Shaping a nanobody against a WxL domain-containing protein

The target is a WxL domain-containing protein from the Terrabacteria group: MALYWASNAAMATTAAPSPVTTGTAAKTLLQIATPSTRSIKVVEWGISFDGSTAAEPIRCELIQTDVAATVTAHVAAGVQPYDDPGAPASLMTLGTSATGYTSSSEGTITATRTGDLQLISPTTLYVKQWPLGREFRVPVSKFLRVRVTAAAAVNAYTYVVWEE

The starting nanobody, numbered sequentially along the chain like the target, is: QVQLVESGGGLVQAGGSLRLSCAASGFIDDDDVMHWYRQAPGKEREWVAAILGLNDNIHYADSVKGRFTISRDNAKNTVYLQMNSLKPEDTAVYYCNVWKFGLDEEEYRYWGQGTQVTVSS

Folding the sequences together gives this model.
């Protein structure tokens, strides 16, 4: 079993990725789609914002949904082995209705499971690591999302580390 | 639908304390966010404190940090703002706000009518 990593940006080779605006409505920043053949354990997730002024905190969620957001698709280079660089390619499904980042629509969700829910200041960061054997697990054929709702737009980086 | 009623405002001397209450009618669950805001005469409404359904996820504006404490009593469906070491600059109408989130991406804010806090020097 190996750990994998993705963020809310393409894997750039010559420039740093730009952070993504939260907007002021609920927005999925990062989505991981499990195939029918592989469930996952979430080992870690994190999020940070570039706000400069104390303001109303941002509602931030790590959730499992039954329906995909429409996203910018990750390609294989954007979903990388984390703990073993020689590990096989991730089995997560890539696509605009699958594993990707920066939603253009949230879809019509009918069921959720919450892995984490936090208020996070727009001037700071949050990281959660689960204890071994107590990880948030995502079954096959589901969508793991980092979703935010901010009163005022800021820019965000986010990432998820999971085990396949 | 949620209705909010603030109480506990009044006149107090600088250095004093007040406890504001915000009683909610209607359902508030753990993923909803409760806020306190305030508005001084001639100024824009400013955020003061926030609590996510669980007491350990709490945030304060820098101007009140260390002096104000937000808390929630789920049994009474009530949010509190304990205000200590009050300053004349804290004089404002204080508003309770609930930010409710639905299963879909729907979200709603509900506001109370406010309670006046006046801090004399």
């Amino acid at each position: 079993m190996a750990l994998y990593w993705a963020s809310n940006a393409a894997m750039a080779t010559t420039a740093a990725p730009s952070p993504v605006t939260t907007g002021t409505a609920a927005k999925t920043l990062l989505q991981i789609a499990t195939p029918s053949t592989r469930s996952i354990k979430v080992v870690e997730w994190g999020i940070s914002f570039d706000g400069s002024t104390a303001a109303e905190p941002i509602r931030c969620e790590l959730i499992q949904t039954d329906v995909a957001a429409t996203v910018t698709a990750h390609v294989a280079a954007g979903v990388q082995p984390y703990d073993d660089p020689g590990a096989p390619a991730s089995l997560m499904t890539l696509g605009t209705s699958a594993t990707g980042y920066t939603s253009s629509s949230e879809g019509t969700i009918t069921a959720t499971r919450t892995g984490d829910l936090q208020l996070i200041s727009p001037t700071t960061l949050y990281v959660k690591q689960w204890p071994l054997g107590r990880e948030f697990r995502v079954p096959v054929s589901k969508f793991l999302r980092v979703r935010v709702t901010a009163a005022a737009a800021v820019n965000a980086y986010t990432y998820v580390v999971w085990e396949e | 639908q949620v209705q909010l009623v603030e109480s506990g405002g009044g006149l107090v001397q600088a250095g004093g304390s007040l406890r504001l209450s915000c009683a909610a009618s209607g359902f508030i669950d753990d993923d909803d966010v409760m806020h306190w805001y305030r508005q001084a005469p001639g100024k824009e409404r400013e955020w003061v404190a926030a609590i996510l359904g669980l007491n350990d996820n709490i945030h304060y504006a820098d101007s009140v940090k260390g002096r104000f404490t937000i808390s929630r009593d789920n049994a009474k469906n009530t949010v509190y703002l304990q205000m200590n070491s009050l300053k004349p600059e804290d004089t404002a109408v204080y508003y309770c706000n609930v930010w409710k989130f639905g299963l879909d991406e729907e979200e709603y804010r509900y506001w109370g009518q406010g309670t006046q806090v006046t801090v004399s020097s």

None of these binders has been made or tested, so every structure and binding effect is a prediction.

What happens with His35Ile, in the nanobody's CDR1, where histidine rests against target Glu56? Predicted binding is improved, and this becomes the reference, the design that new mutations build on. Isoleucine only grazes Glu56, but binder Tyr37 now packs against that glutamate and binder Trp47 hydrogen-bonds to the backbone of target Ala54. Binder Ala50 loses touch with target Pro57. The benefit may come from how the neighbours settle.

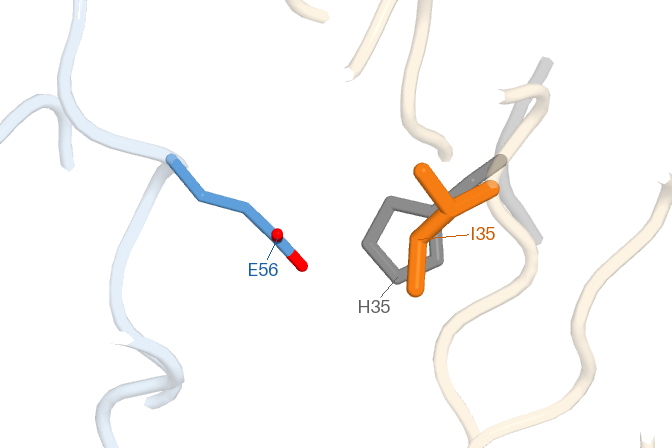
His35Ile beside target Glu56, with the old side chain in gray, the new one in orange and the target in blue. Each close-up shows one of several predicted models, with close polar atoms joined by dashes; some don't hold up in repeat predictions, and the text doesn't count them.

How do Asp31Thr, Ile35His and Leu103Asn fare together? In CDR1, Asp31 has a backbone hydrogen bond with target Arg59 and leans on target Leu117, while Ile35 skims Glu56. In CDR3, Leu103 lies against target Thr110 and Thr112. Predicted binding is greatly reduced, with no reliable placement for the nanobody. Losing leucine's nonpolar surface is a plausible cause, but the three mutations cannot be separated here.

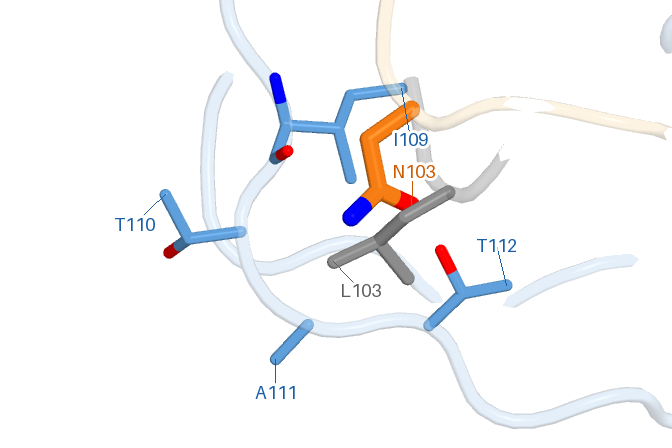
Leu103Asn with target Ile109, Thr110, Ala111 and Thr112.

What does Phe101Trp do in CDR3, where the phenyl ring sits against target Arg59 and Thr149? It sharply reduces predicted binding. Tryptophan keeps Arg59 but trades Thr149 for target Glu61 and Arg147, and binder Trp99 gains a backbone hydrogen bond with Arg59. The larger ring probably cannot be accommodated without disturbing the loop's fit.

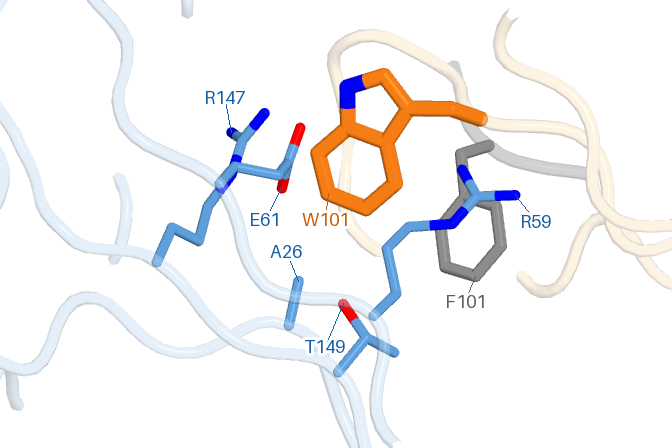
Phe101Trp among target Ala26, Arg59, Glu61, Arg147 and Thr149.

What about Leu54Trp, at a CDR2 position with no consistent contact with the target? Predicted binding is essentially unchanged, and the reference keeps leucine. Tryptophan does reach target Leu117, but a contact at the margin of the interface apparently adds little.

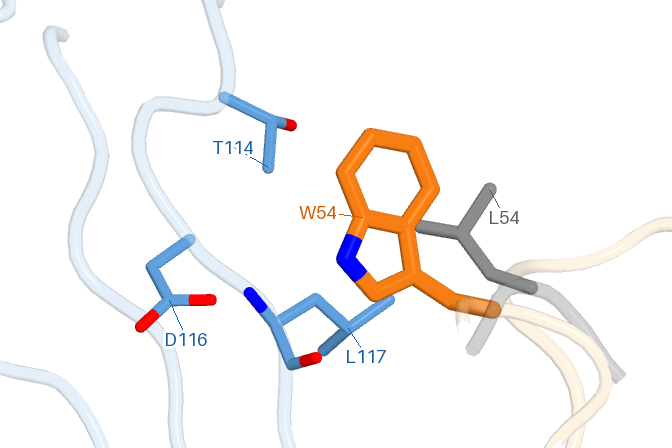
Leu54Trp near target Thr114, Asp116 and Leu117.

How does the design respond to Arg109Pro, which replaces the CDR3 arginine that forms a salt bridge with target Glu56? Predicted binding is much reduced, and no convincing complex emerges. Proline has no charge, donates no hydrogen bonds and restricts the backbone, so both the lost polar contact and an altered loop shape could contribute.

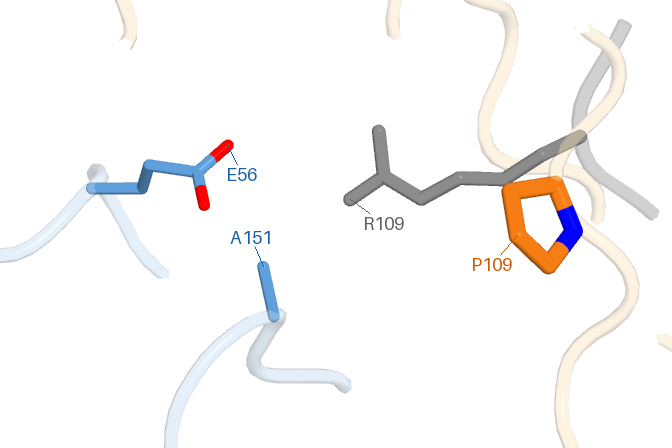
Arg109Pro with target Glu56 and Ala151.

What comes of Leu52Phe, where the CDR2 leucine nestles against the target strand of Leu117, Gln118 and Leu119? The result is a large reduction in predicted binding, with the nanobody's position left uncertain. Both side chains are hydrophobic, so the likely issue is shape: a broad, flat ring may not fit where branched leucine does.

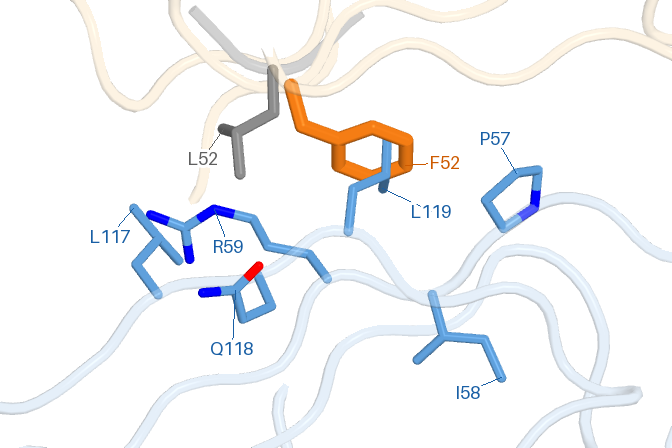
Leu52Phe, laid onto the earlier design's pose, with target Pro57, Ile58, Arg59, Leu117, Gln118 and Leu119.

And Asn57Trp, also in CDR2? Asparagine packs along target Gln118 and Leu119, hydrogen-bonding to the former and to the backbone of the latter. Predicted binding is strongly reduced, and the variant finds no dependable binding mode. A small amide can both donate and accept hydrogen bonds along a strand, an arrangement that bulky tryptophan is unlikely to reproduce.

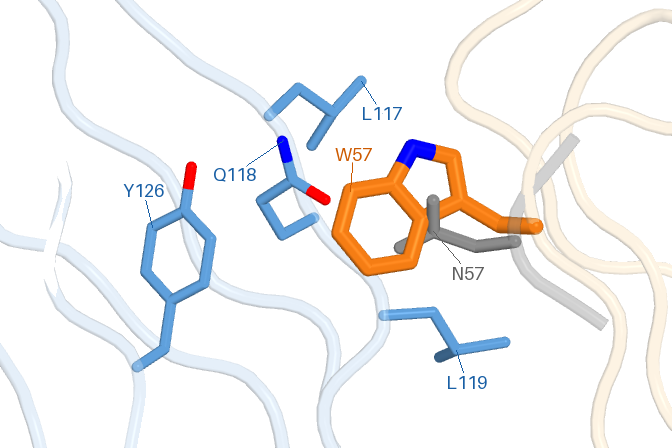
Asn57Trp, laid onto the earlier design's pose, with target Leu117, Gln118, Leu119 and Tyr126.

What is the effect of Trp99Asn, at the CDR3 tryptophan that covers target Thr149, Ala150 and Ala151? Predicted binding is reduced by a wide margin, and the complex cannot be modelled with confidence. These small target residues suit a broad ring, and a short polar side chain probably leaves much of their surface uncovered.

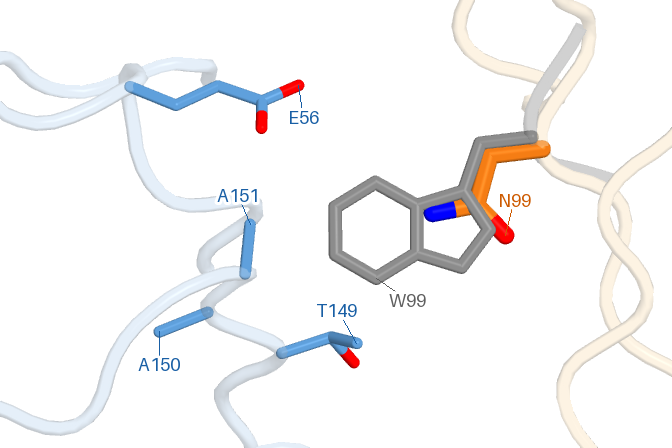
Trp99Asn with target Glu56, Thr149, Ala150 and Ala151.

What if Asp31Thr and Ile35His are combined with Glu107Val? Asp31 meets target Arg59 through its backbone and packs on target Leu117, and Ile35 lies just within reach of Glu56. Glu107, in CDR3, brushes target Thr24, Ala25, Ala26 and Thr149. The combination improves predicted binding and becomes the reference, which puts histidine back at 35.

Thr31 keeps the same contacts, His35 only skims Glu56, and Val107 packs against Thr149. Binder Arg109 exchanges its Glu56 salt bridge for a hydrogen bond to the target's Thr24 backbone. Binder Ala50 regains Pro57, while the bond from Trp47 to target Ala54 and a contact between binder His59 and target Ser121 disappear. Valine may suit this uncharged patch better than glutamate, though no mutation is isolated. Since the two CDR1 mutations are tolerated here, suspicion in the earlier combination falls more heavily on Leu103Asn.

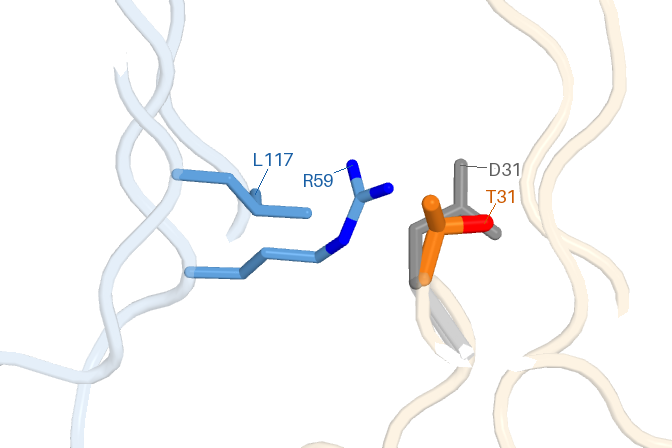
Asp31Thr with target Arg59 and Leu117.

Where does Asp104Ser lead, given that this CDR3 aspartate makes only glancing contact with target Ile109 and Arg147? Predicted binding is improved, and serine is carried into the new reference. It hydrogen-bonds to the backbone at target Gly107 and Ile109. Nearby, binder Glu105 forms a backbone-to-backbone bond with target Ala26, and binder Val107 adds packing on target Ala25. Unlike a carboxylate, a hydroxyl can donate to backbone carbonyls, and its small size may let the loop sit closer.

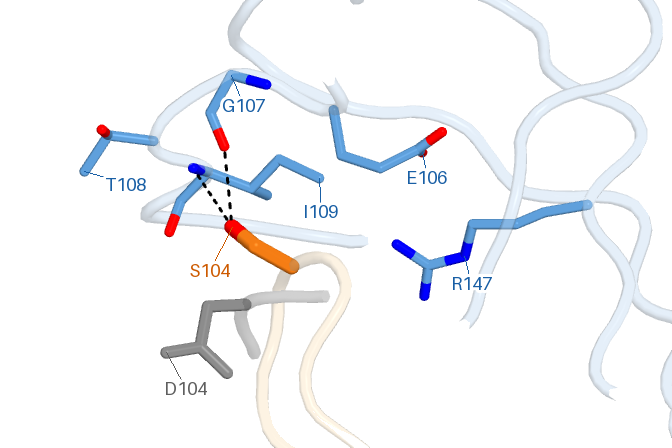
Asp104Ser with target Glu106, Gly107, Thr108, Ile109 and Arg147.

How does Phe101Trp behave in this reference, where phenylalanine still rests on target Arg59 and Thr149? Predicted binding is reduced, though less severely than before. Tryptophan keeps both contacts and hydrogen-bonds to Thr149, and binder Ser104 gains a backbone bond with target Arg147. However, three binder residues lose target contacts: Glu105 with Ala26, Val107 with Ala25, and Arg109 with the Ala150 backbone. Again the extra bulk seems to come at the expense of the loop's overall fit.

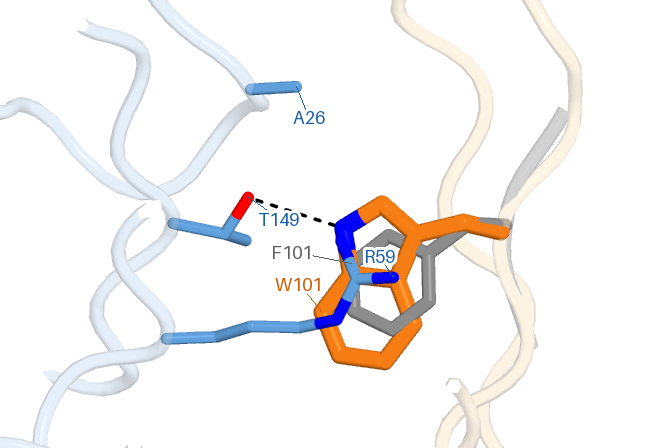
Phe101Trp with target Ala26, Arg59 and Thr149.

What changes with Ile51Val, at a CDR2 residue that hardly reaches target Leu119? Predicted binding stays about the same, and isoleucine remains. Valine is just as peripheral, so the missing carbon presumably does little at the interface.

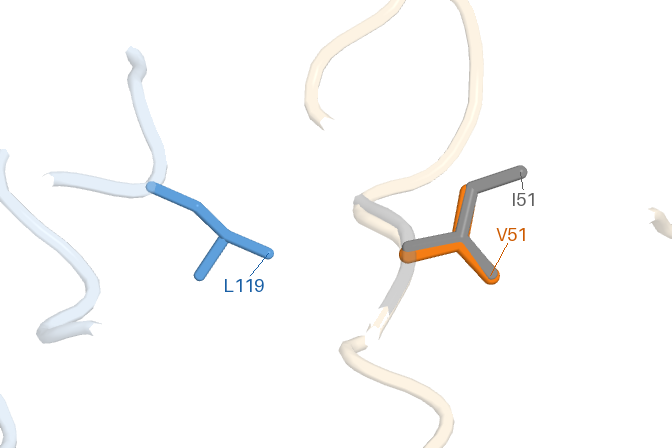
Ile51Val near target Leu119.

How about Asp30Phe in CDR1, where aspartate lightly brushes target Leu117? This leaves predicted binding effectively unchanged and is not carried forward. The ring makes no lasting contact with the target, which suggests that it has nothing to pack against.

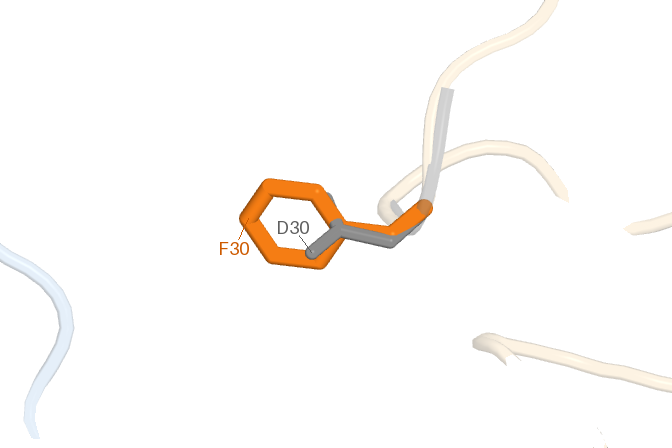
Asp30Phe, with no target residue close enough to be drawn.

What do Thr31Val, Phe101Met and Arg109Tyr do as a set? Thr31 contacts target Arg59 and Leu117, Phe101 lies on target Arg59 and Thr149, and Arg109 hydrogen-bonds to the target backbone at Thr24 and Ala150. Together they greatly reduce predicted binding, leaving no trustworthy arrangement of the two proteins. Methionine lacks the flat ring and tyrosine lacks arginine's multiple donors, but the loss cannot be assigned to any one mutation.

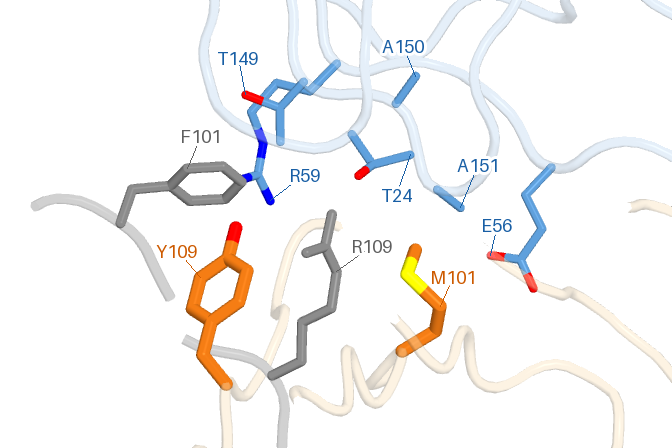
Arg109Tyr and Phe101Met with target Thr24, Glu56, Arg59, Thr149, Ala150 and Ala151.

What follows from Leu52Gln, at the leucine lying against target Leu117, Gln118 and Leu119? Predicted binding is steeply reduced. Glutamine only grazes target Arg59, Leu117 and Leu119. Binder Asn57 also loses its hydrogen bond and packing with Gln118, and binder His59 comes away from target Ile120. Taken with the phenylalanine result, this suggests that the site needs both leucine's shape and its nonpolar character.

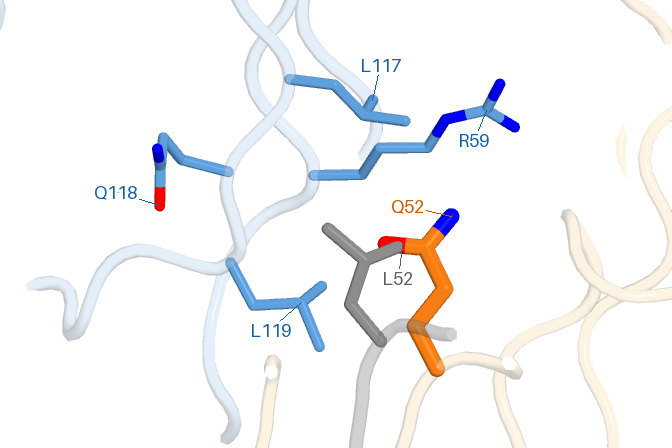
Leu52Gln with target Arg59, Leu117, Gln118 and Leu119.

The best design overall carries Asp31Thr, Asp104Ser and Glu107Val. Its interface is modelled with confidence, and its predicted binding is greatly improved over the start. Its sequence is: QVQLVESGGGLVQAGGSLRLSCAASGFIDDTDVMHWYRQAPGKEREWVAAILGLNDNIHYADSVKGRFTISRDNAKNTVYLQMNSLKPEDTAVYYCNVWKFGLSEEVYRYWGQGTQVTVSS

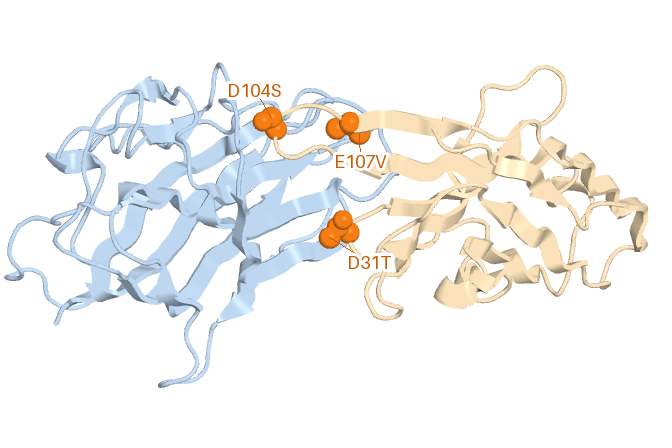
The whole final complex, with the target in pale blue, the binder in pale orange and the side chains that differ from the start as orange spheres.

The predictions favor a binder that matches the target's Leu117 to Ile120 strand with compact, hydrophobic leucine at 52 and hydrogen-bonding asparagine at 57, supported by His59. Binder Tyr37 and Trp47 cover the target's Ala55 to Pro57 loop, though neither was varied. In CDR3, they favor a broad tryptophan at 99 over target Thr149 to Ala151, phenylalanine at 101 against target Arg59 and Thr149, a small hydrogen-bond donor at 104, and arginine at 109 reaching the target backbone. Leucine at 103 and valine at 107 also appear suitable, although that evidence comes only from combined mutations.

They disfavor extra bulk at 52, 57 and 101, a polar amide at 52 or 99, and proline at 109. The mutations tried at 30, 51 and 54 make little predicted difference. All three retained mutations remove an acidic side chain, but only Asp104Ser is isolated, and removing Asp30 brings no gain. Losing a charge seems to help where the replacement fits the target more closely.